# Fitting a nanobody to a bacterial carrier domain

The target is a carrier domain-containing protein from Pseudoalteromonas luteoviolacea, possibly just one domain of it, and the binder is a 115-residue nanobody.

Target sequence: MKDIEQTVLALCQEILNLESVSLQDDFFDIGGDSLSAIKLLSRTDALYGEDALTADALFEDGRLGAVAEFITQNQTATA

Starting design: QVQLVESGGGLVQAGGSLRLSCAASGFPSSVFFTAWYRQAPGKEREWVAAISIGRGRTKYADSVKGRFTISRDNAKNTVYLQMNSLKPEDTAVYYCYVFAGNGYWGQGTQVTVSA

The predicted pose of the binder on its target:
Amino acid sequence: MKDIEQTVLALCQEILNLESVSLQDDFFDIGGDSLSAIKLLSRTDALYGEDALTADALFEDGRLGAVAEFITQNQTATA
Amino acid sequence: QVQLVESGGGLVQAGGSLRLSCAASGFPSSVFFTAWYRQAPGKEREWVAAISIGRGRTKYADSVKGRFTISRDNAKNTVYLQMNSLKPEDTAVYYCYVFAGNGYWGQGTQVTVSA
Repeated sequence: MKDIEQTVLALCQEILNLESVSLQDDFFDIGGDSLSAIKLLSRTDALYGEDALTADALFEDGRLGAVAEFITQNQTATA
Repeated sequence: QVQLVESGGGLVQAGGSLRLSCAASGFPSSVFFTAWYRQAPGKEREWVAAISIGRGRTKYADSVKGRFTISRDNAKNTVYLQMNSLKPEDTAVYYCYVFAGNGYWGQGTQVTVSA
């Protein structure tokens, strides 16, 4: 199951108020900005732990699939 | 205490260039990024560009791509916005925004581009 991918898509739809997004979309190309990036980082911190997604990573590669991959690689084991 | 001082605004003819500066002081060592926003009279504040402080990754709004360049001075807490090929629609108050755990806004600097 691609839980993190689906969550990232849903968060971006909500934060950017879009009907649909895809894993190939870049967050900043589909309407993201610095303030919405803060909202995304706050949501991913809450769901996956502090620094699960970082500003450096998001600015380096804003494709939603790459964002989900970054979070997946940073996720620690659940307690 | 955190202070943000924008400068470099002014009046310029269409096609001209300006360089804005955002000098930051008193911020914690964990600054994450700096951004520029702008607001024209009667319009909502609009994002322009951002640069991450760690690795200096940049992002731009589509309306300014290819014309504006955000950069950082290596030794200073200063971020620049180089604005080339200016258009009358770029007329706005430009605000520096710093995110370092909290968000901090500068007072703004006026940019006016005459036809």

Positions run sequentially along each chain, without antibody-specific numbering. All structures and binding changes here come from a computer's prediction of each variant's interface, not from measurement.

The starting design sits against a largely helical surface. Its framework residues Y37 and W47 cover the target's F28, D33, S34 and L35, adding hydrogen bonds, while its Y97, F99 and W105 rest on the target's L35 and I38. F33 in CDR1 touches the target's S34, I38 and F59. CDR2 also gathers around that phenylalanine and reaches the target's acidic D26, D56 and E60.

1. What does I to L at position 51 do? Predicted affinity falls. The binder's I51, in CDR2, only grazes the target's F59, yet with leucine there is no reliable pose. So little contact cannot explain the loss, though isoleucine's branching may help support the loop.

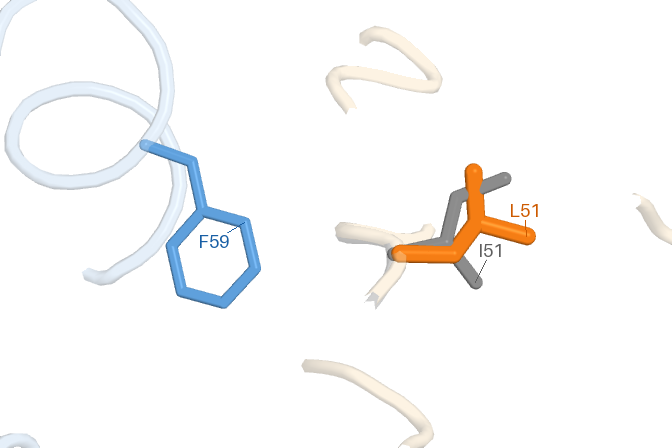
I to L at position 51 near the target's F59, with the old side chain gray, the new one orange and target residues blue. These views use one predicted model apiece and draw its polar contacts as dashes; the text goes by what most predictions agree on, which may be fewer bonds.

2. What about F to Y at position 32, I to Y at 51, R to S at 55 and K to Y at 59? The combination is predicted to be harmful, and its placement is uncertain. It removes the salt bridges from the binder's R55 and K59 to the target's E60 and D26, but no single mutation can be blamed.

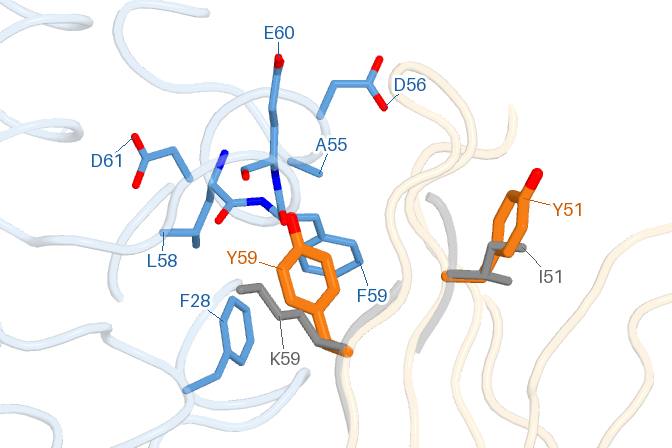
K to Y at 59 and I to Y at 51, laid onto the earlier pose near the target's F28, F59 and E60.

3. How does the binder take F to P at position 32, F to T at 33, T to E at 58 and F to W at 99? Predicted affinity falls, with no convincing complex. The binder's F33 and F99 both lie against the target's I38, so shrinking one and enlarging the other may spoil the fit. Proline could also distort CDR1.

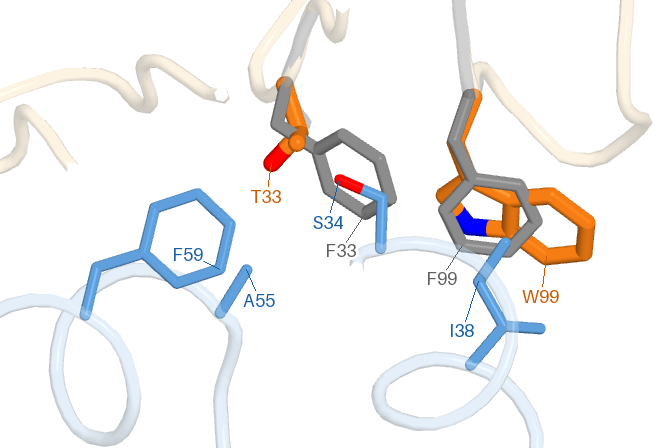
F to T at 33 and F to W at 99, laid onto the earlier pose beside the target's S34, I38 and F59.

4. What comes of K to W at position 59 alone? This mutation is predicted to be harmful. The binder's lysine lies along the target's F28 and F59 and pairs with D26. The variant has no dependable pose, perhaps because a rigid, uncharged ring cannot replace a slender chain with a charged tip.

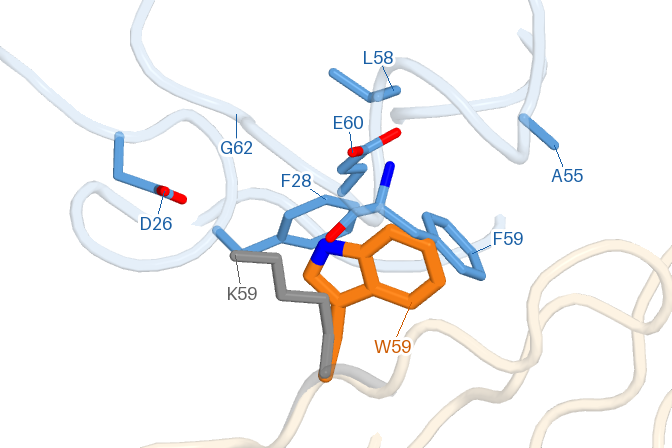
K to W at 59, laid onto the earlier pose among the target's D26, F28 and F59.

5. Next, what of F to V at position 33, S to T at 52, R to G at 55 and T to A at 58? Predicted affinity falls, and the docking is unresolved. Valine has less reach toward the target's S34, I38 and F59, and glycine cannot form a salt bridge with its E60. Either could matter.

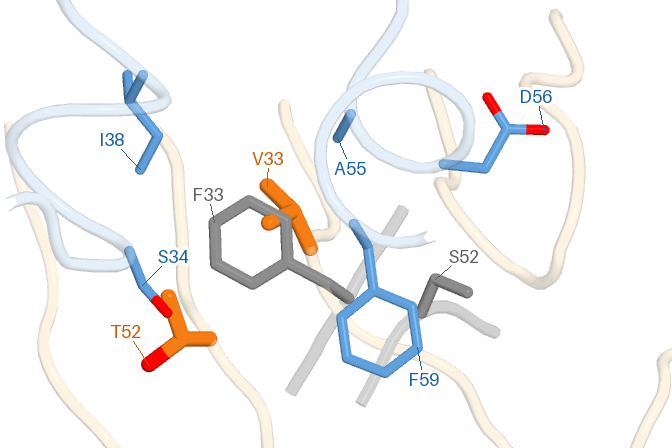
F to V at 33 and S to T at 52, with the target's S34, I38, D56 and F59.

6. What happens with F to Y at position 32, G to R at 54, R to N at 55 and R to T at 57? Together they are predicted to be helpful. The binder's Y32 hydrogen-bonds to the backbone of the target's A55, and R54 forms a salt bridge with the target's D51. The binder's N55 and T57 settle against the target's D56, T57 with a hydrogen bond. The salt bridges to E60 disappear, so they seem dispensable here. Credit belongs to the group, and all four mutations carry forward.

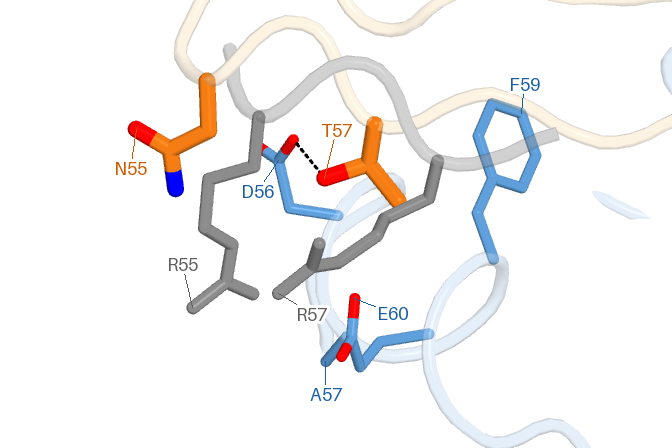
R to T at 57 and R to N at 55, beside the target's D56, F59 and E60.

7. What does Y to I at position 32 change? It is predicted to be harmless, with no clear gain. Isoleucine only brushes the target's A55 and loses the backbone hydrogen bond, while the binder's T57 loses its bond to the target's D56. The contacts do not explain why this costs so little. Tyrosine stays.

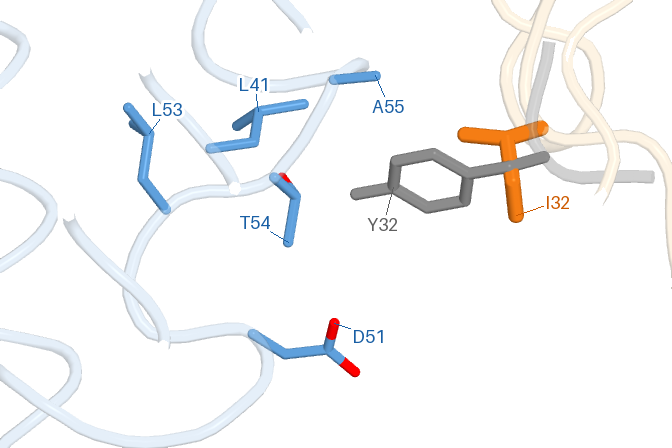
Y to I at 32, near the target's L41, T54 and A55.

8. How does S to T at position 52 fare by itself? Predicted affinity rises. Threonine keeps this CDR2 position's hydrogen bond to the target's D56 and its contact with F59, and now touches A55 too. The binder's N55 also gains a hydrogen bond to D56. The extra methyl group probably fills space without sacrificing the hydroxyl, and T52 is kept.

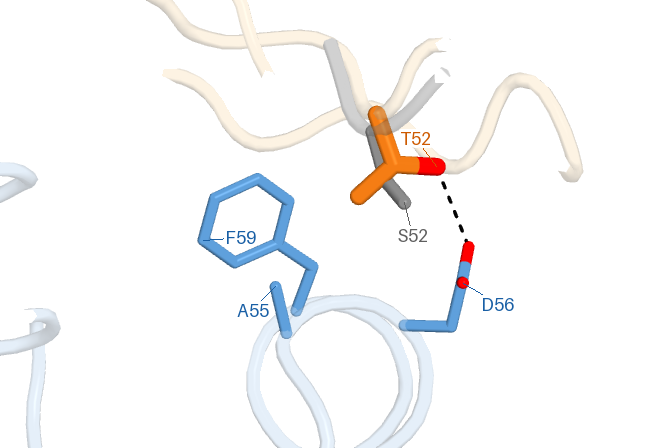
S to T at 52, beside the target's A55, D56 and F59.

9. What follows from Y to F at position 32? Predicted affinity falls sharply. The binder's tyrosine touches the target's A55 and bonds to its backbone, whereas phenylalanine makes no lasting contact. The binder's K59 also loses the target's D26. Since isoleucine was tolerated, the missing bond is not the whole story; a large ring may sit poorly here without a polar anchor.

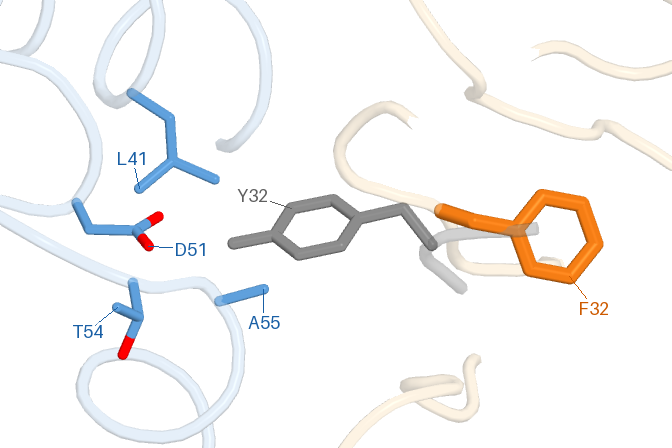
Y to F at 32, near the target's L41, T54 and A55.

10. Does F to M at position 33 make a difference? The mutation is predicted to be helpful. In the best design so far, the binder's F33 touches the target's S34 and I38, and methionine reaches F59 as well. Its flexible, nonpolar chain may follow this surface better. The binder's Y32 gains contact with the target's L41, although K59 lets go of the target's D26 and Y97 of its I38. M33 carries forward.

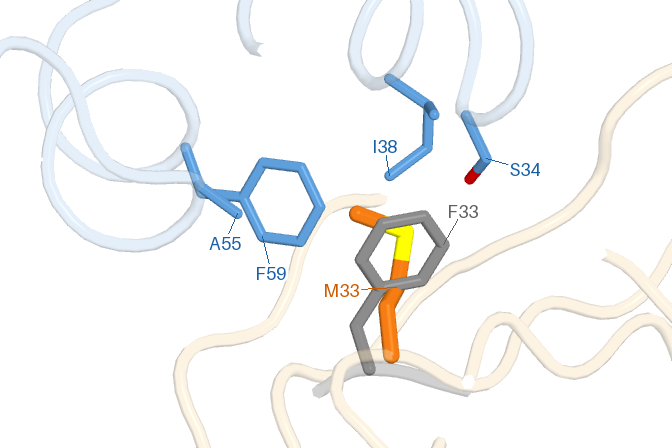
F to M at 33, among the target's S34, I38 and F59.

11. What about Y to T at position 32 with M to H at 33? The pair is predicted to be very harmful, leaving no trustworthy pose. These CDR1 residues had covered the target's I38, L41, A55 and F59. A short threonine and a polar histidine plausibly suit that greasy surface less well, though their effects cannot be separated.

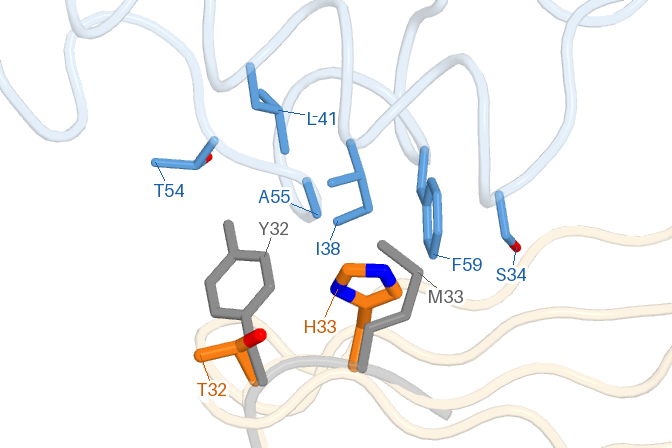
M to H at 33 and Y to T at 32, laid onto the earlier pose near the target's I38, L41, A55 and F59.

12. Where do Y to D at position 32, A to D at 50, N to R at 55 and T to H at 57 lead? Predicted affinity falls steeply, and no clear binding mode emerges. The aspartates replace residues that touch the target's nonpolar L41, A55 and F59, where burying charge would be costly. The other mutations replace hydrogen-bond partners of its D56. Any of these may contribute.

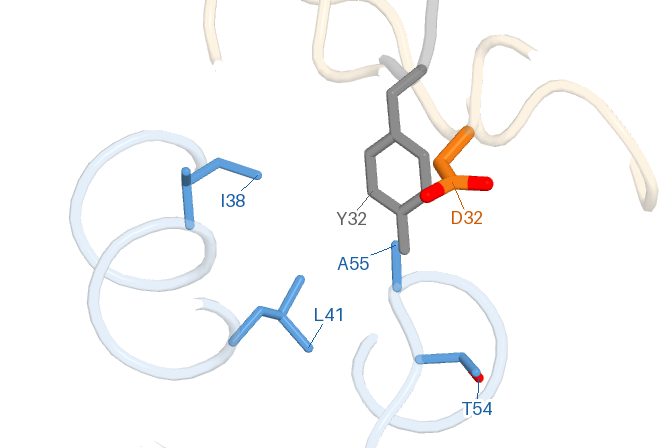
Y to D at 32, near the target's I38, L41 and A55.

13. What is the effect of P to T at position 28 and V to K at 31? Predicted affinity rises. Neither original CDR1 residue holds on to the target, nor does T28, but K31 forms a salt bridge with the target's D45. The binder's Y32 moves from the target's A55 to hydrogen-bond with D45 too. Elsewhere, the binder's R54 regains the target's D51, K59 bonds to the backbone of the target's F59, and N55 loses its bond to D56. The lysine is an appealing explanation, but removing proline may also reshape the loop. Both mutations are kept.

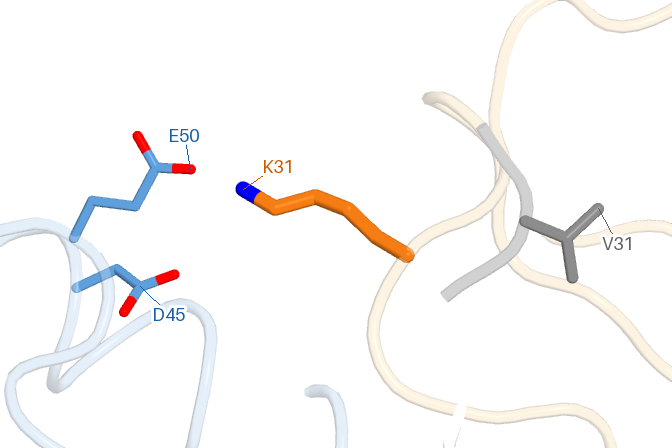
V to K at 31 near the target's D45 and E50, with the old binder laid onto the new pose.

14. In this setting, what does Y to F at position 32 do? It is predicted to be harmful. Tyrosine now lies on the target's I38 and L41 and bonds to D45, while phenylalanine again finds no stable contact. The binder's K31 picks up a salt bridge to the target's D51, apparently too little to compensate. The hydroxyl seems to hold the ring in place.

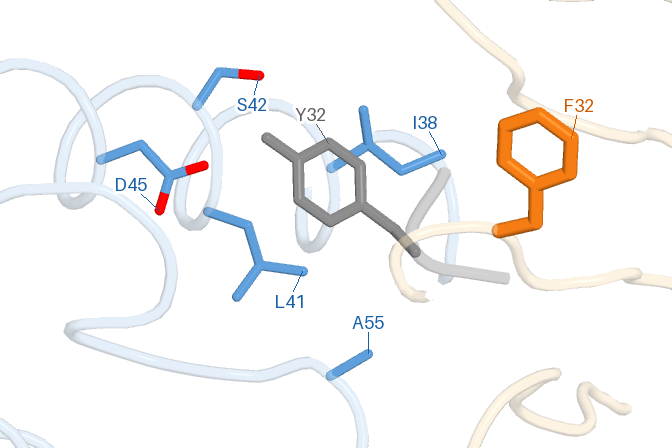
Y to F at 32, beside the target's I38, L41 and D45.

15. And Y to F at position 97? Predicted affinity holds steady. Either ring in this CDR3 position rests on the target's L35 and I38, suggesting that the hydroxyl adds little. The binder's T57 loses contact with the target's E60 at no evident cost. Y97 remains.

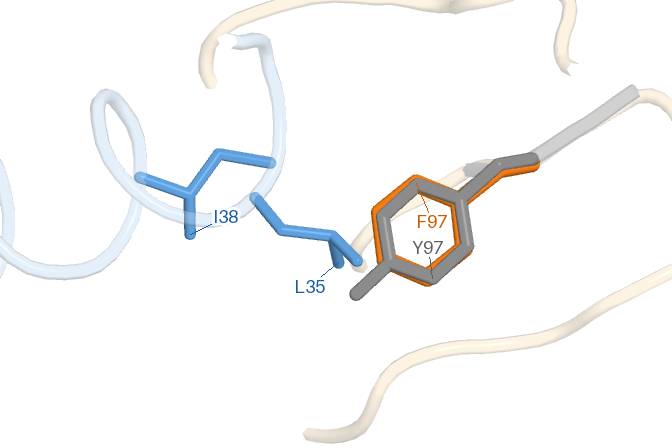
Y to F at 97, against the target's L35 and I38.

16. What results from I to Y at position 51, G to P at 56, T to I at 58 and K to G at 59? This set is predicted to be strongly harmful, and the binder cannot be placed with confidence. The first three positions scarcely touch the target but may shape CDR2. Glycine also removes the side chain that covers the target's F28 and F59. The cause remains unassigned.

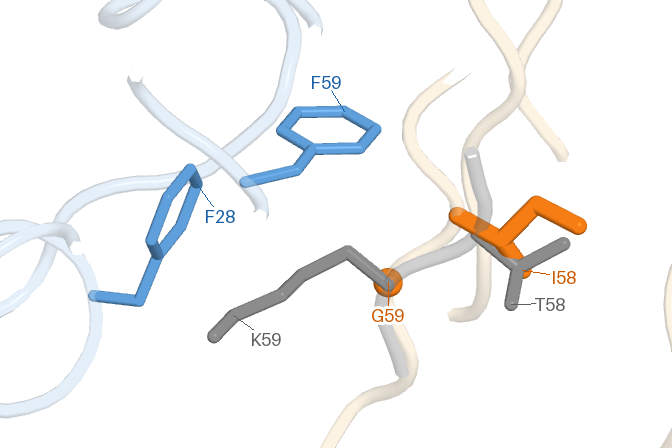
K to G at 59 and T to I at 58, laid onto the earlier pose near the target's F28 and F59.

17. How do A to V at position 50 and Y to F at 97 fare together? Predicted affinity falls a long way. The binder's V50 still touches the target's F59, and F97 still touches L35 and I38, but Y32 loses the target's I38, L41 and D45. Because F97 alone was harmless, suspicion rests on valine, whose bulk may nudge the binder out of position.

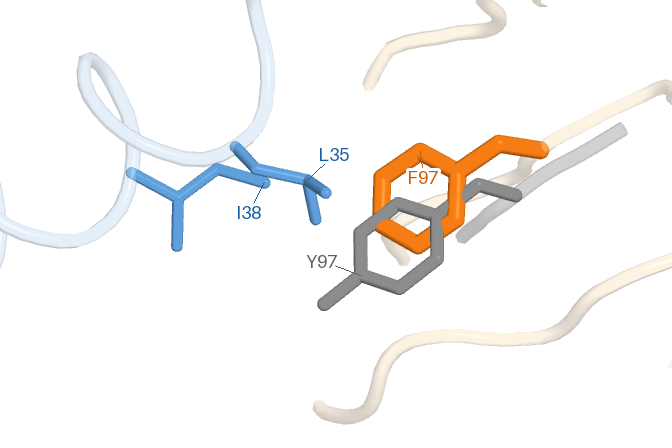
Y to F at 97, with the target's L35 and I38.

18. What does A to S at position 35 bring? It is predicted to be harmless but no better. This CDR1 residue goes from skimming the target's S34 to hydrogen-bonding with it. The new bond may only repay the cost of taking a hydroxyl out of water. A35 stays.

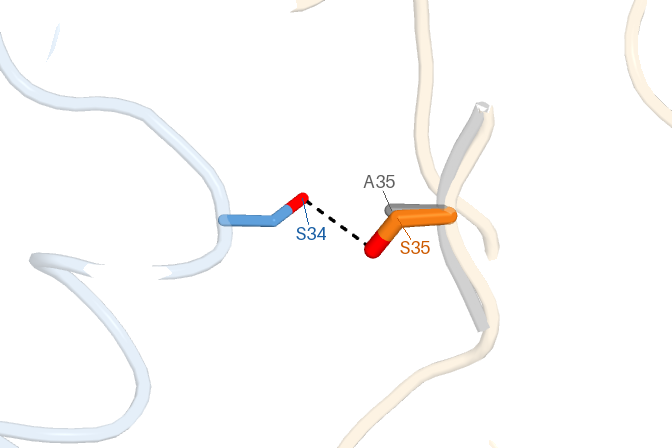
A to S at 35, beside the target's S34.

19. What about N to V at position 55? Predicted affinity is essentially unchanged. Both side chains lean on the target's D56, and asparagine no longer bonds to it in the best design so far, so there seems little to lose. N55 is retained.

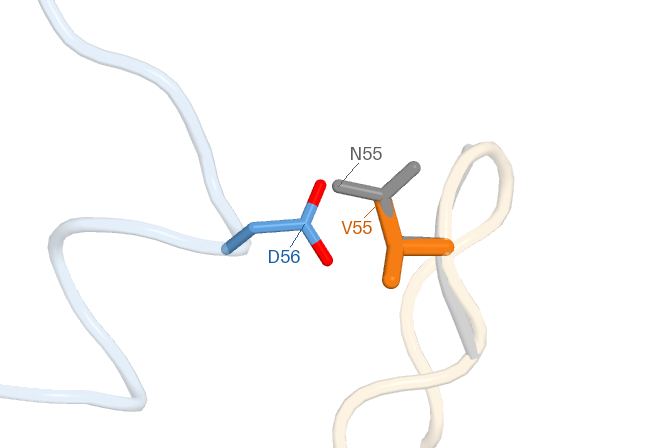
N to V at 55, beside the target's D56.

The best overall is design 13, with a confidently modelled interface and far higher predicted affinity than the start. It carries the mutations to T28, K31, Y32, M33, T52, R54, N55 and T57.

Final design: QVQLVESGGGLVQAGGSLRLSCAASGFTSSKYMTAWYRQAPGKEREWVAAITIRNGTTKYADSVKGRFTISRDNAKNTVYLQMNSLKPEDTAVYYCYVFAGNGYWGQGTQVTVSA

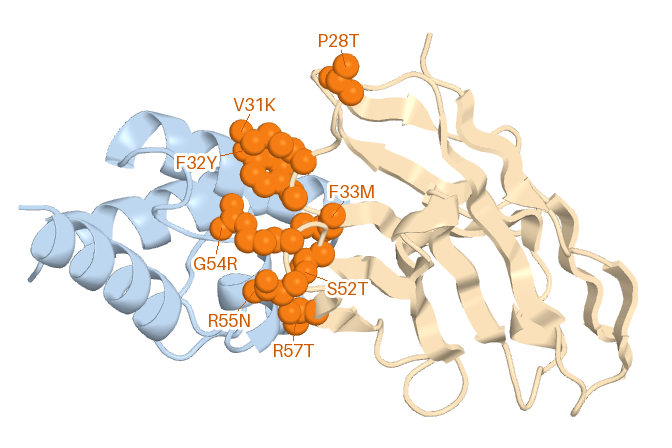
The final complex, with the target pale blue, the binder pale orange and side chains that differ from the start as orange spheres.

The predictions favor a binder that closely covers the target's nonpolar F28, L35, I38 and F59. The binder's Y37, W47, F99 and W105 supply aromatic surface, although only F99 was ever varied, and never alone. Either tyrosine or phenylalanine serves at 97. Around the target's F59, the preferred side chains are flexible methionine at 33, small alanine at 50 and lysine at 59.

For the target's acidic patches, the predictions favor hydroxyls and positive charges: the binder's T52 and T57 at D56, K31 and Y32 at D45, and R54 at D51. Of these, single mutations support only T52 and Y32. The binder's positions 35 and 55 allow some latitude.

The changes to avoid, on these predictions, are phenylalanine at 32, leucine at 51, tryptophan at 59 and probably extra bulk at 50. Short or polar residues at 33 and acids facing the nonpolar surface also look risky, though they appear only alongside other mutations.